Target, UTP--glucose-1-phosphate uridylyltransferase from a Poribacteria bacterium: MLMPQEKWRRLGASSNPPNSPLRNIHRKMRCPPNLGGHLRLRSKPMKPIQKAIIPIAGYGTRLFPATKAVPKALFPIIAQDGIAKPVIQLIIEEALSAGVEEVCIVAQPQQVDPITDYFSGTVADAILEKAELAAQADRLTEIGQRLHFAIQEKPEGFGHAIYCAKDFAAGDPVMILLGDHLYISESETSCAKQLVDVYSQVGQSVTSLDLCHESELSLNGIVHGSPCAESPRLYILQQISEKPTVEFAQEHLRVEGVPAQRYLCNFGIDLLTPLLFEILDYNYKHRIVTHGEIQLRDAMSEMIKQEGMSGYRVAGQRYDTGNPQELLRTVNAFGLQGPYRDALLR

Starting minibinder, 87 residues: MPTEAEKIAAELRLLRYRLRQQRAQLRFYRRQLAEAQDPNGSFFSSRGGASSATRAEYQRYLQRKIAEVEAEIKETRARLAAVRRRQ

Folding the sequences together gives this model.
């Protein structure tokens, strides 16, 4: 695990090397979005997002000693339907809600068996005798039919984890989800579905966005771009900076229409074209790293430069399950959205 | 109180459901094994993903799970046949 780096800020502020072979892999047809307007007049059909990649590798040190007994991905959350589900199931269901058909979990070897057993293990007869519980067992089997694994034996960074899933992607566009983030939508459609709908309309890669205060800059990847007047949640991206200083952000990362001391930051779901894997392959082979890691943000910065990218400010809330304080907040937030709200408030 | 016929019917429904679940488990493990054995698959990768030792260990795990599920299927089929003879 690597600390925030000056190389990241330099890469986030400046583009890729000018003579990179990846600059020669430009798309012969780059359809720019409608400037400042609605992007509905695309002439080229986009391949739908049918594949998701969920990197989960890591040692779970911030939740030790519980992670000695149970992998972090299998920690239970009481979902909005009142059913106790492990974190990884909720993340997979977020992807499936948006039309994803196949999911690749990128894991360390020791994480594979517990997850496999959860989705495919035997179920006691007492469970199968109750119709509502048998229905849950059927759902686990159904999800299991859609799962694939890629192995990241050592946690060498998020970008490297995604790169390990290159053959799963097989030249298709992909949804990327964090292995420890959950979402509550503020609309009738899931957060992931909102993003897929935008992807279908704009015809290019889309990253999900949140708002953060400048006091939180050291915790986030920060996005600079131009708003679309007809689409108030949609932005044309120009730059991504990982954990910028306040001074840099104030000077370079302000966005028109975003309140003072607020910035556009990562939400946690990305829809990326196959160009992603060409860039990750180049970066892997040439050891283009930030603090010794292959970074998704570095690849996304190059994608912005080569073919453009949209950002969508999701109507929803993101929740982290990766440390004690955030896990408590997540459990509380999900509990308040479900059938046990009254018991929780007493 | 359920009759003997109702108890037999309930047991047949449970055993049929278990068999369906066991068959899905077997399909899952077999697919995972095939993917782990594919030199061009996501599990085996020159991208620094999994070592040869890790891949071999995972294949052995999957082979054990397949053998266990196959044995469970044989047992479930034998129980189905026995219960059906009581009808």
């Amino acid at each position: 695990m690597l600390m925030p780096q000056e190389k990241w800020r330099r890469l986030g502020a400046s583009s890729n090397p000018p003579n990179s072979p990846l600059r020669n892999i430009h798309r012969k047809m780059r359809c720019p979005p409608n400037l400042g307007g609605h992007l509905r007049l695309r002439s080229k059909p986009m391949k739908p997002i049918q594949k998701a990649i969920i990197p989960i590798a890591g040692y779970g040190t911030r939740l030790f000693p519980a992670t000695k007994a149970v992998p972090k991905a299998l920690f239970p959350i009481i979902a909005q339907d009142g059913i106790a589900k492990p974190v990884i199931q909720l993340i997979i269901e977020e992807a499936l809600s948006a039309g994803v058909e196949e999911v690749c979990i990128v894991a360390q070897p020791q994480q594979v068996d517990p997850i496999t057993d959860y989705f495919s293990g035997t179920v006691a007869d007492a469970i199968l005798e109750k119709a509502e519980l048998a229905a849950q067992a059927d759902r686990l089997t159904e999800i299991g039919q859609r799962l694939h694994f890629a192995i990241q034996e050592k946690p060498e960074g998020f970008g490297h984890a995604i790169y390990c899933a290159k053959d799963f992607a097989a030249g298709d566009p992909v949804m990327i989800l964090l292995g420890d983030h959950l979402y509550i939508s503020e609309s009738e459609t899931s957060c992931a579905k909102q993003l897929v709908d935008v992807y279908s309309q704009v015809g290019q890669s889309v990253t999900s966005l949140d708002l953060c205060h400048e006091s939180e800059l050291s915790l986030n990847g920060i996005v600079h771009g131009s708003p679309c007047a007809e689409s108030p949640r949609l932005y044309i991206l120009q730059q991504i900076s990982e954990k910028p200083t306040v001074e840099f952000a104030q000077e370079h990362l302000r966005v028109e229409g975003v309140p003072a001391q607020r910035y556009l930051c990562n939400f946690g779901i990305d829809l990326l074209t196959p160009l992603l894997f060409e860039i990750l392959d180049y970066n892997y082979k040439h050891r283009i790293v930030t603090h010794g890691e292959i970074q998704l943000r570095d690849a996304m910065s190059e994608m912005i430069k080569q073919e453009g990218m949209s950002g969508y400010r999701v109507a929803g809330q993101r929740y982290d399950t990766g440390n004690p304080q955030e896990l408590l907040r997540t459990v509380n937030a999900f509990g308040l959205q479900g059938p046990y709200r009254d018991a929780l408030l007493r | 109180m359920p009759t003997e016929a109702e108890k037999i019917a309930a047991e047949l429904r449970l055993l049929r459901y278990r068999l369906r679940q066991q068959r899905a488990q077997l399909r899952f493990y077999r697919r995972q094994l095939a993917e782990a054995q594919d030199p061009n698959g996501s599990f085996f990768s020159s991208r620094g993903g999994a070592s040869s030792a890790t891949r071999a260990e995972y294949q052995r795990y999957l082979q054990r799970k397949i053998a266990e599920v196959e044995a469970e299927i044989k047992e479930t089929r034998a129980r189905l046949a026995a219960v059906r003879r009581r009808q």

The site spans target helices bearing acidic residues such as Asp113, Asp138 and Asp167, and a strand running from Leu147 to Ile151. The binder meets it with two helices and the loop between them. All structures here are predictions, and each effect on binding is judged from a computed assessment of the interface, not from measurement. Each variant carries one swap and is compared with the parent, the best design so far.

What happens on changing glycine 49 to tyrosine in the binder's loop?

The variant is predicted to bind more weakly. In the parent, Gly49 makes a backbone-to-backbone hydrogen bond with target Glu153. With tyrosine, the binder cannot be placed reliably, so its contacts are unknown; the loop may lack room for a large side chain.

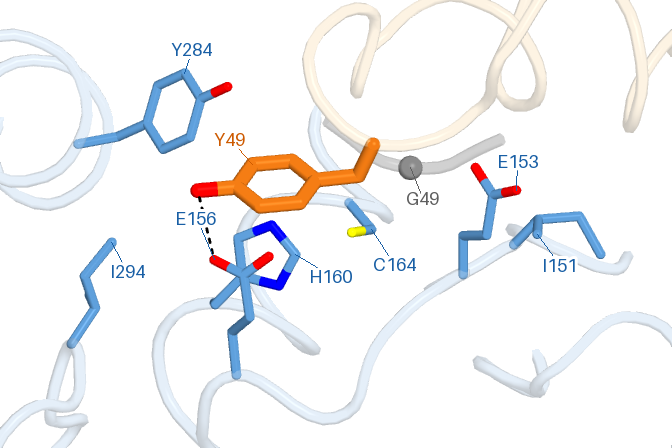
Glycine 49 to tyrosine near target Ile151, Glu153 and His160, with the old residue gray, the new one orange and the target's residues blue. Only one of the repeated predictions is pictured each time, with dashes for its possible hydrogen bonds; only those that persist from model to model count as bonds in the text.

How does swapping arginine 47 to phenylalanine, also in the loop, affect the design?

The modelled interaction gets weaker. Arg47 lies against target Tyr163 and Lys166, forms a salt bridge with Asp167 and hydrogen-bonds through its backbone to His160. Phenylalanine keeps only the Tyr163 contact, and binder Gly49 loses its hydrogen bond. These losses appear to outweigh both removing a positive charge near Lys166 and gaining a salt bridge between binder Arg20 and target Asp138.

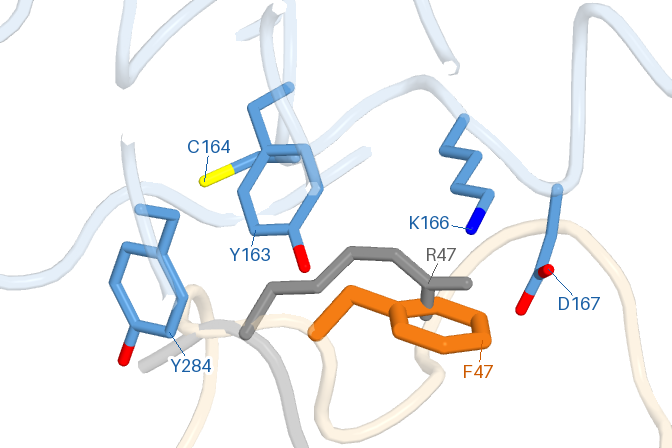
Arginine 47 to phenylalanine, with target Tyr163, Lys166 and Asp167.

What follows from changing glutamine 32 to asparagine in the first helix?

Predicted binding is about the same, and the parent stays. Asparagine, one carbon shorter, loses the hydrogen bond to the backbone of target Leu147 and only grazes the strand. Either that bond contributes little, or a new contact between binder Ser42 and target Asp167 compensates.

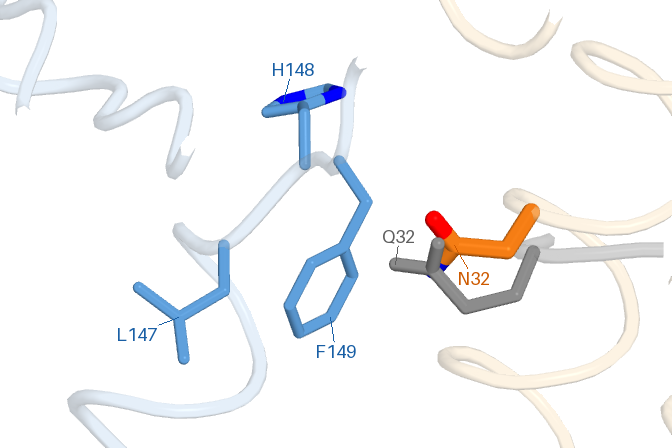
Glutamine 32 to asparagine, with target Leu147, His148 and Phe149.

And its neighbor on the helix, arginine 31 to asparagine?

This variant underperforms in silico. Arg31 hydrogen-bonds to the backbone of target Gly144, Gln145 and Leu147, whereas asparagine makes no lasting contact. Binder Leu14 also loses target Glu129, and binder Gln25 its bond to Gly121. A long, positively charged side chain probably suits these backbone carbonyls better than a short, neutral one.

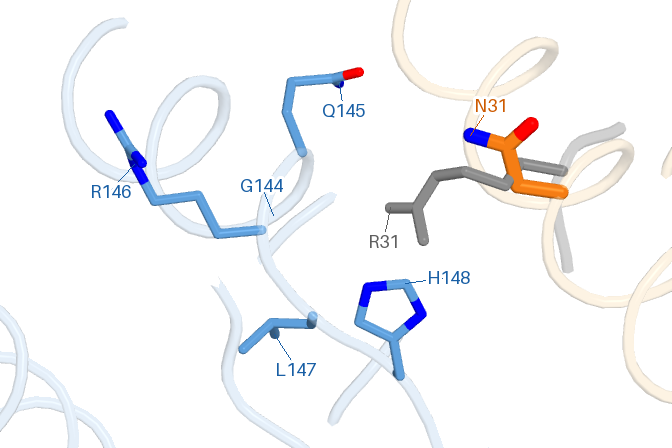
Arginine 31 to asparagine, with target Gly144, Gln145 and Leu147.

How does the second helix respond to changing glutamate 72 to tyrosine?

The variant is inferior by the score. Glu72 only brushes target Thr122, and tyrosine finds no consistent partner, while binder Arg20 gains a salt bridge to target Asp138. The contacts do not explain the decline.

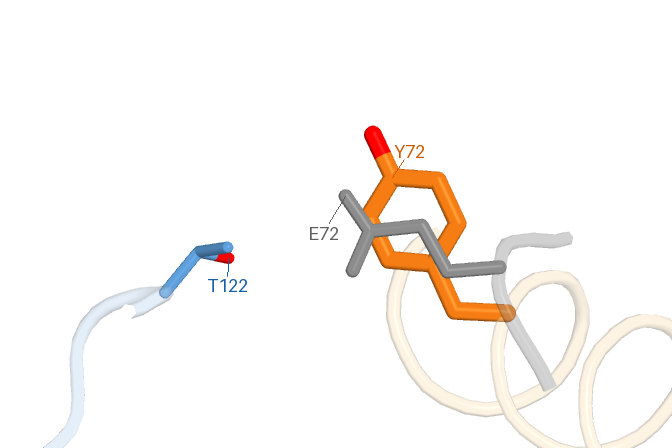
Glutamate 72 to tyrosine, with target Thr122.

What comes of swapping phenylalanine 44 to serine in the loop?

The variant is predicted to bind much more tightly and becomes the parent. Phe44 has no stable target contact, and serine merely skims target Asp167. The larger changes lie elsewhere: binder Phe28 gains contact with target Phe119, Tyr29 hydrogen-bonds to target Ser120, and Gln32 settles against target Phe149. Meanwhile, binder Gln25 lets go of Ser120, and Gly49 loses its bond to target Glu153. Replacing an unengaged ring with a small polar group may let the first helix seat better.

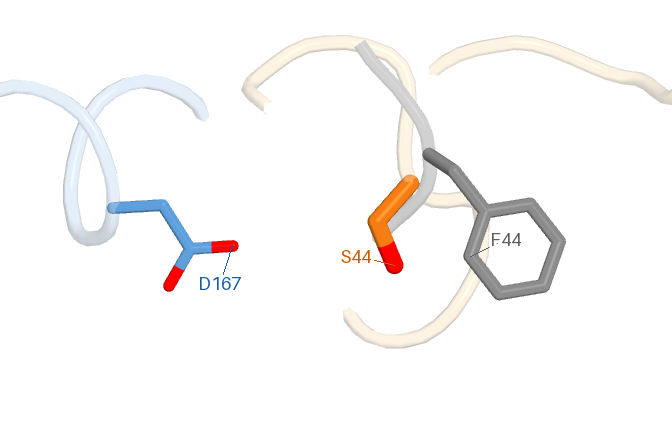
Phenylalanine 44 to serine, with target Asp167.

With Ser44 in place, what does changing phenylalanine 28 to valine in the first helix do?

It is predicted to destabilize the complex greatly. The ring spans target Thr116, Phe119, Ser120 and Gly144, while valine reaches only Gly144 and Gln145. Binder Arg18, Gln25 and Tyr29 lose contacts too, suggesting that the broad aromatic side chain anchors much of the helix.

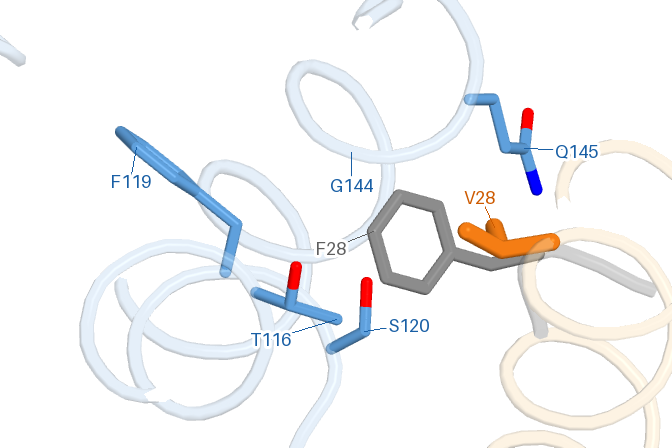
Phenylalanine 28 to valine, with target Thr116, Phe119, Ser120 and Gly144.

How does the loop swap of alanine 50 to histidine fare?

It is far inferior by the score. Alanine's methyl group rests on target Ile151, but the histidine variant yields no trustworthy arrangement of the complex. A larger, more polar ring plausibly fits this close hydrophobic contact poorly.

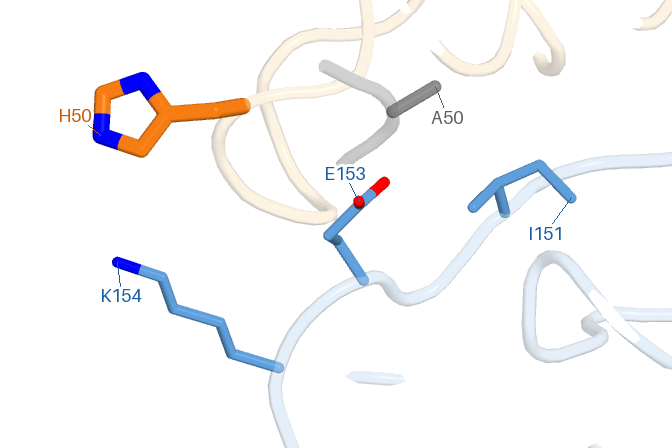
Alanine 50 to histidine, overlaid on the parent's pose, with target Ile151, Glu153 and Lys154.

What is the effect of changing tyrosine 17 to phenylalanine in the first helix?

The modelled interaction gets much weaker. Tyr17 nestles against target Leu128, Ala134 and Asp138, hydrogen-bonding to Asp138 and the Ala134 backbone. Phenylalanine lacks only the hydroxyl, yet the binder's placement becomes uncertain, which points to those hydrogen bonds as an anchor.

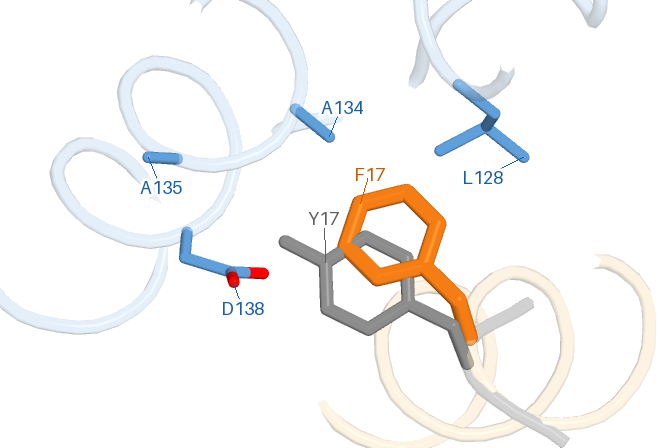
Tyrosine 17 to phenylalanine, overlaid on the parent's pose, with target Leu128, Ala134 and Asp138.

What about glycine 41 to histidine, in the loop?

The variant underperforms by a wide margin in silico. Both residues make only glancing contact with target Asp167. Along the first helix, binder Leu14 trades target Glu129 for Asp125, binder Tyr17 and Arg18 lose some packing, and Ala24 and Gln25 gain hydrogen bonds. This distant rearrangement may be the cost, as the local contacts offer no explanation.

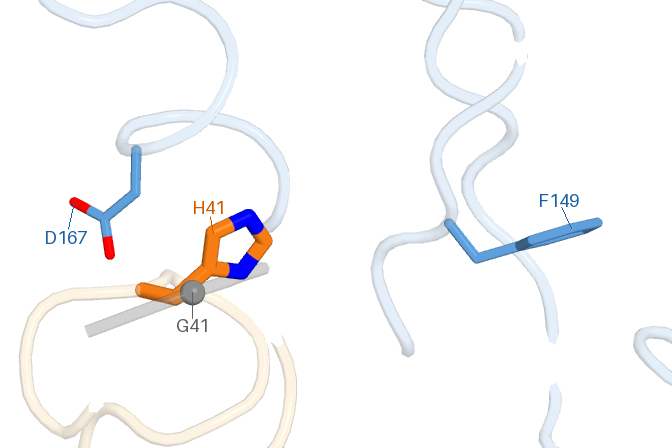
Glycine 41 to histidine, with target Phe149 and Asp167.

Where does swapping glycine 49 to methionine in the loop lead?

The variant is predicted to bind far more weakly. In this parent, Gly49 lightly touches target Ile151, Glu153 and Cys164; with methionine, no dependable binding position emerges. Since this flexible side chain is disfavored as well as tyrosine, the position probably needs glycine's small size or backbone freedom.

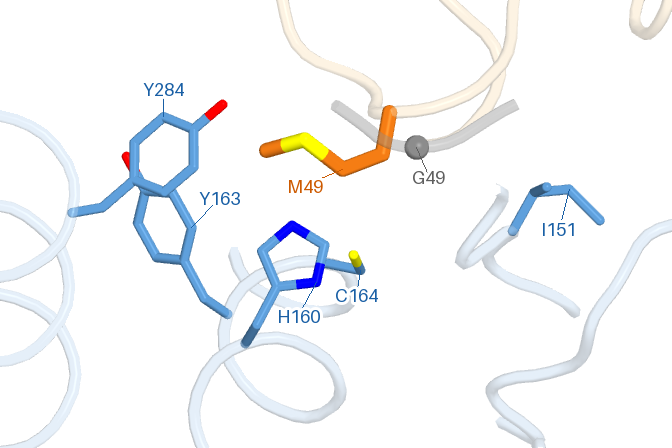
Glycine 49 to methionine, with target Ile151, His160 and Cys164.

What results from changing tyrosine 58 to arginine in the second helix?

The swap is predicted to stabilize the complex, and it joins Ser44 in a new parent. Like tyrosine, arginine lies against target Val112 and Thr116 and hydrogen-bonds to Thr116. It also forms a salt bridge with target Asp113. The gain likely comes from adding a complementary charge while preserving the packing.

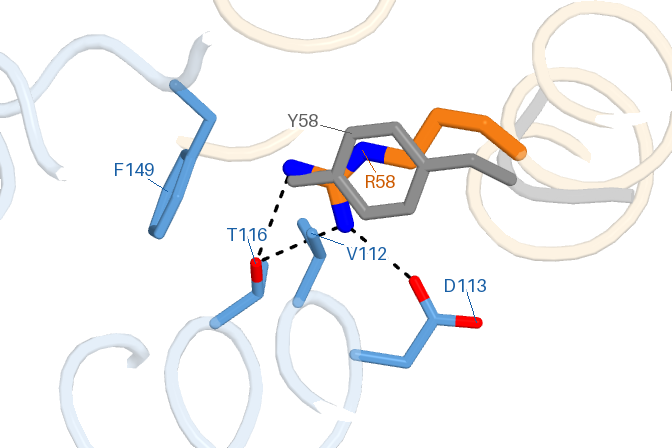
Tyrosine 58 to arginine, with target Val112, Asp113 and Thr116.

How does arginine 31 to lysine, in the first helix, compare with this parent?

The two are roughly level by the score, so Arg31 stays. Lysine gives up arginine's hydrogen bonds to the target backbone and only brushes target Gln145, Leu147 and His148. Set beside the asparagine variant, this suggests that length or positive charge matters more than those particular bonds.

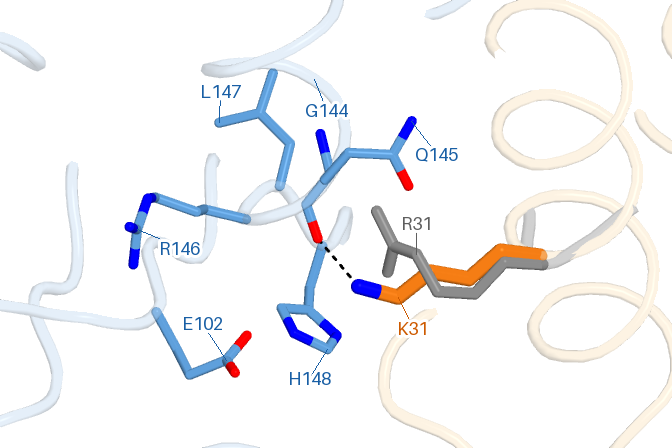
Arginine 31 to lysine, with target Gly144, Gln145, Leu147 and His148.

What happens on swapping glycine 41 to tyrosine in the loop?

The modelled interaction is essentially unchanged in strength, and Gly41 is kept. Where glycine hardly reaches target Asp167, tyrosine presses against Asp167 and Phe168 and hydrogen-bonds to target His148, without evident benefit. Its tolerance implies that neither bulk nor loss of glycine alone explains the histidine result here.

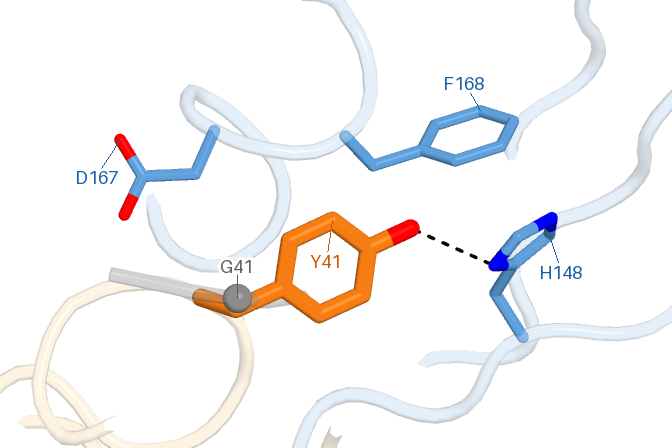
Glycine 41 to tyrosine, with target His148, Asp167 and Phe168.

The best design combines phenylalanine 44 to serine with tyrosine 58 to arginine. Its interface is modelled with confidence, and it is predicted to bind much more tightly than the starting design.

Its sequence: MPTEAEKIAAELRLLRYRLRQQRAQLRFYRRQLAEAQDPNGSFSSSRGGASSATRAERQRYLQRKIAEVEAEIKETRARLAAVRRRQ

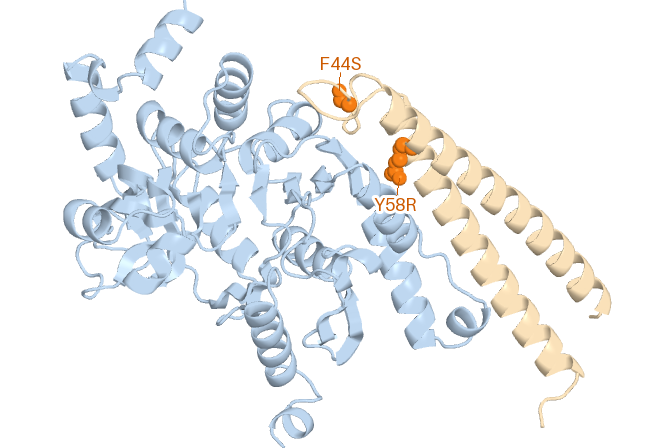
The whole complex, with the target pale blue, the binder pale orange, and binder Ser44 and Arg58 as orange spheres.

Against this target, the predictions favor a first helix anchored by two aromatic residues: Tyr17, whose hydroxyl reaches target Ala134 and Asp138, and Phe28, whose ring covers the patch around target Phe119. Binder position 31 suits a long, positive side chain, either arginine or lysine. Arginines at binder positions 47 and 58 combine packing with salt bridges to target Asp167 and Asp113, respectively.

In the binder's loop, the predictions favor small residues at three places: serine at 44, and glycine at 49 and alanine at 50, the last two beside target Ile151. They argue against bulky residues at binder positions 49 and 50, removing the hydroxyl at 17, shortening 28 or 31, and introducing histidine at 41, phenylalanine at 47 or tyrosine at 72.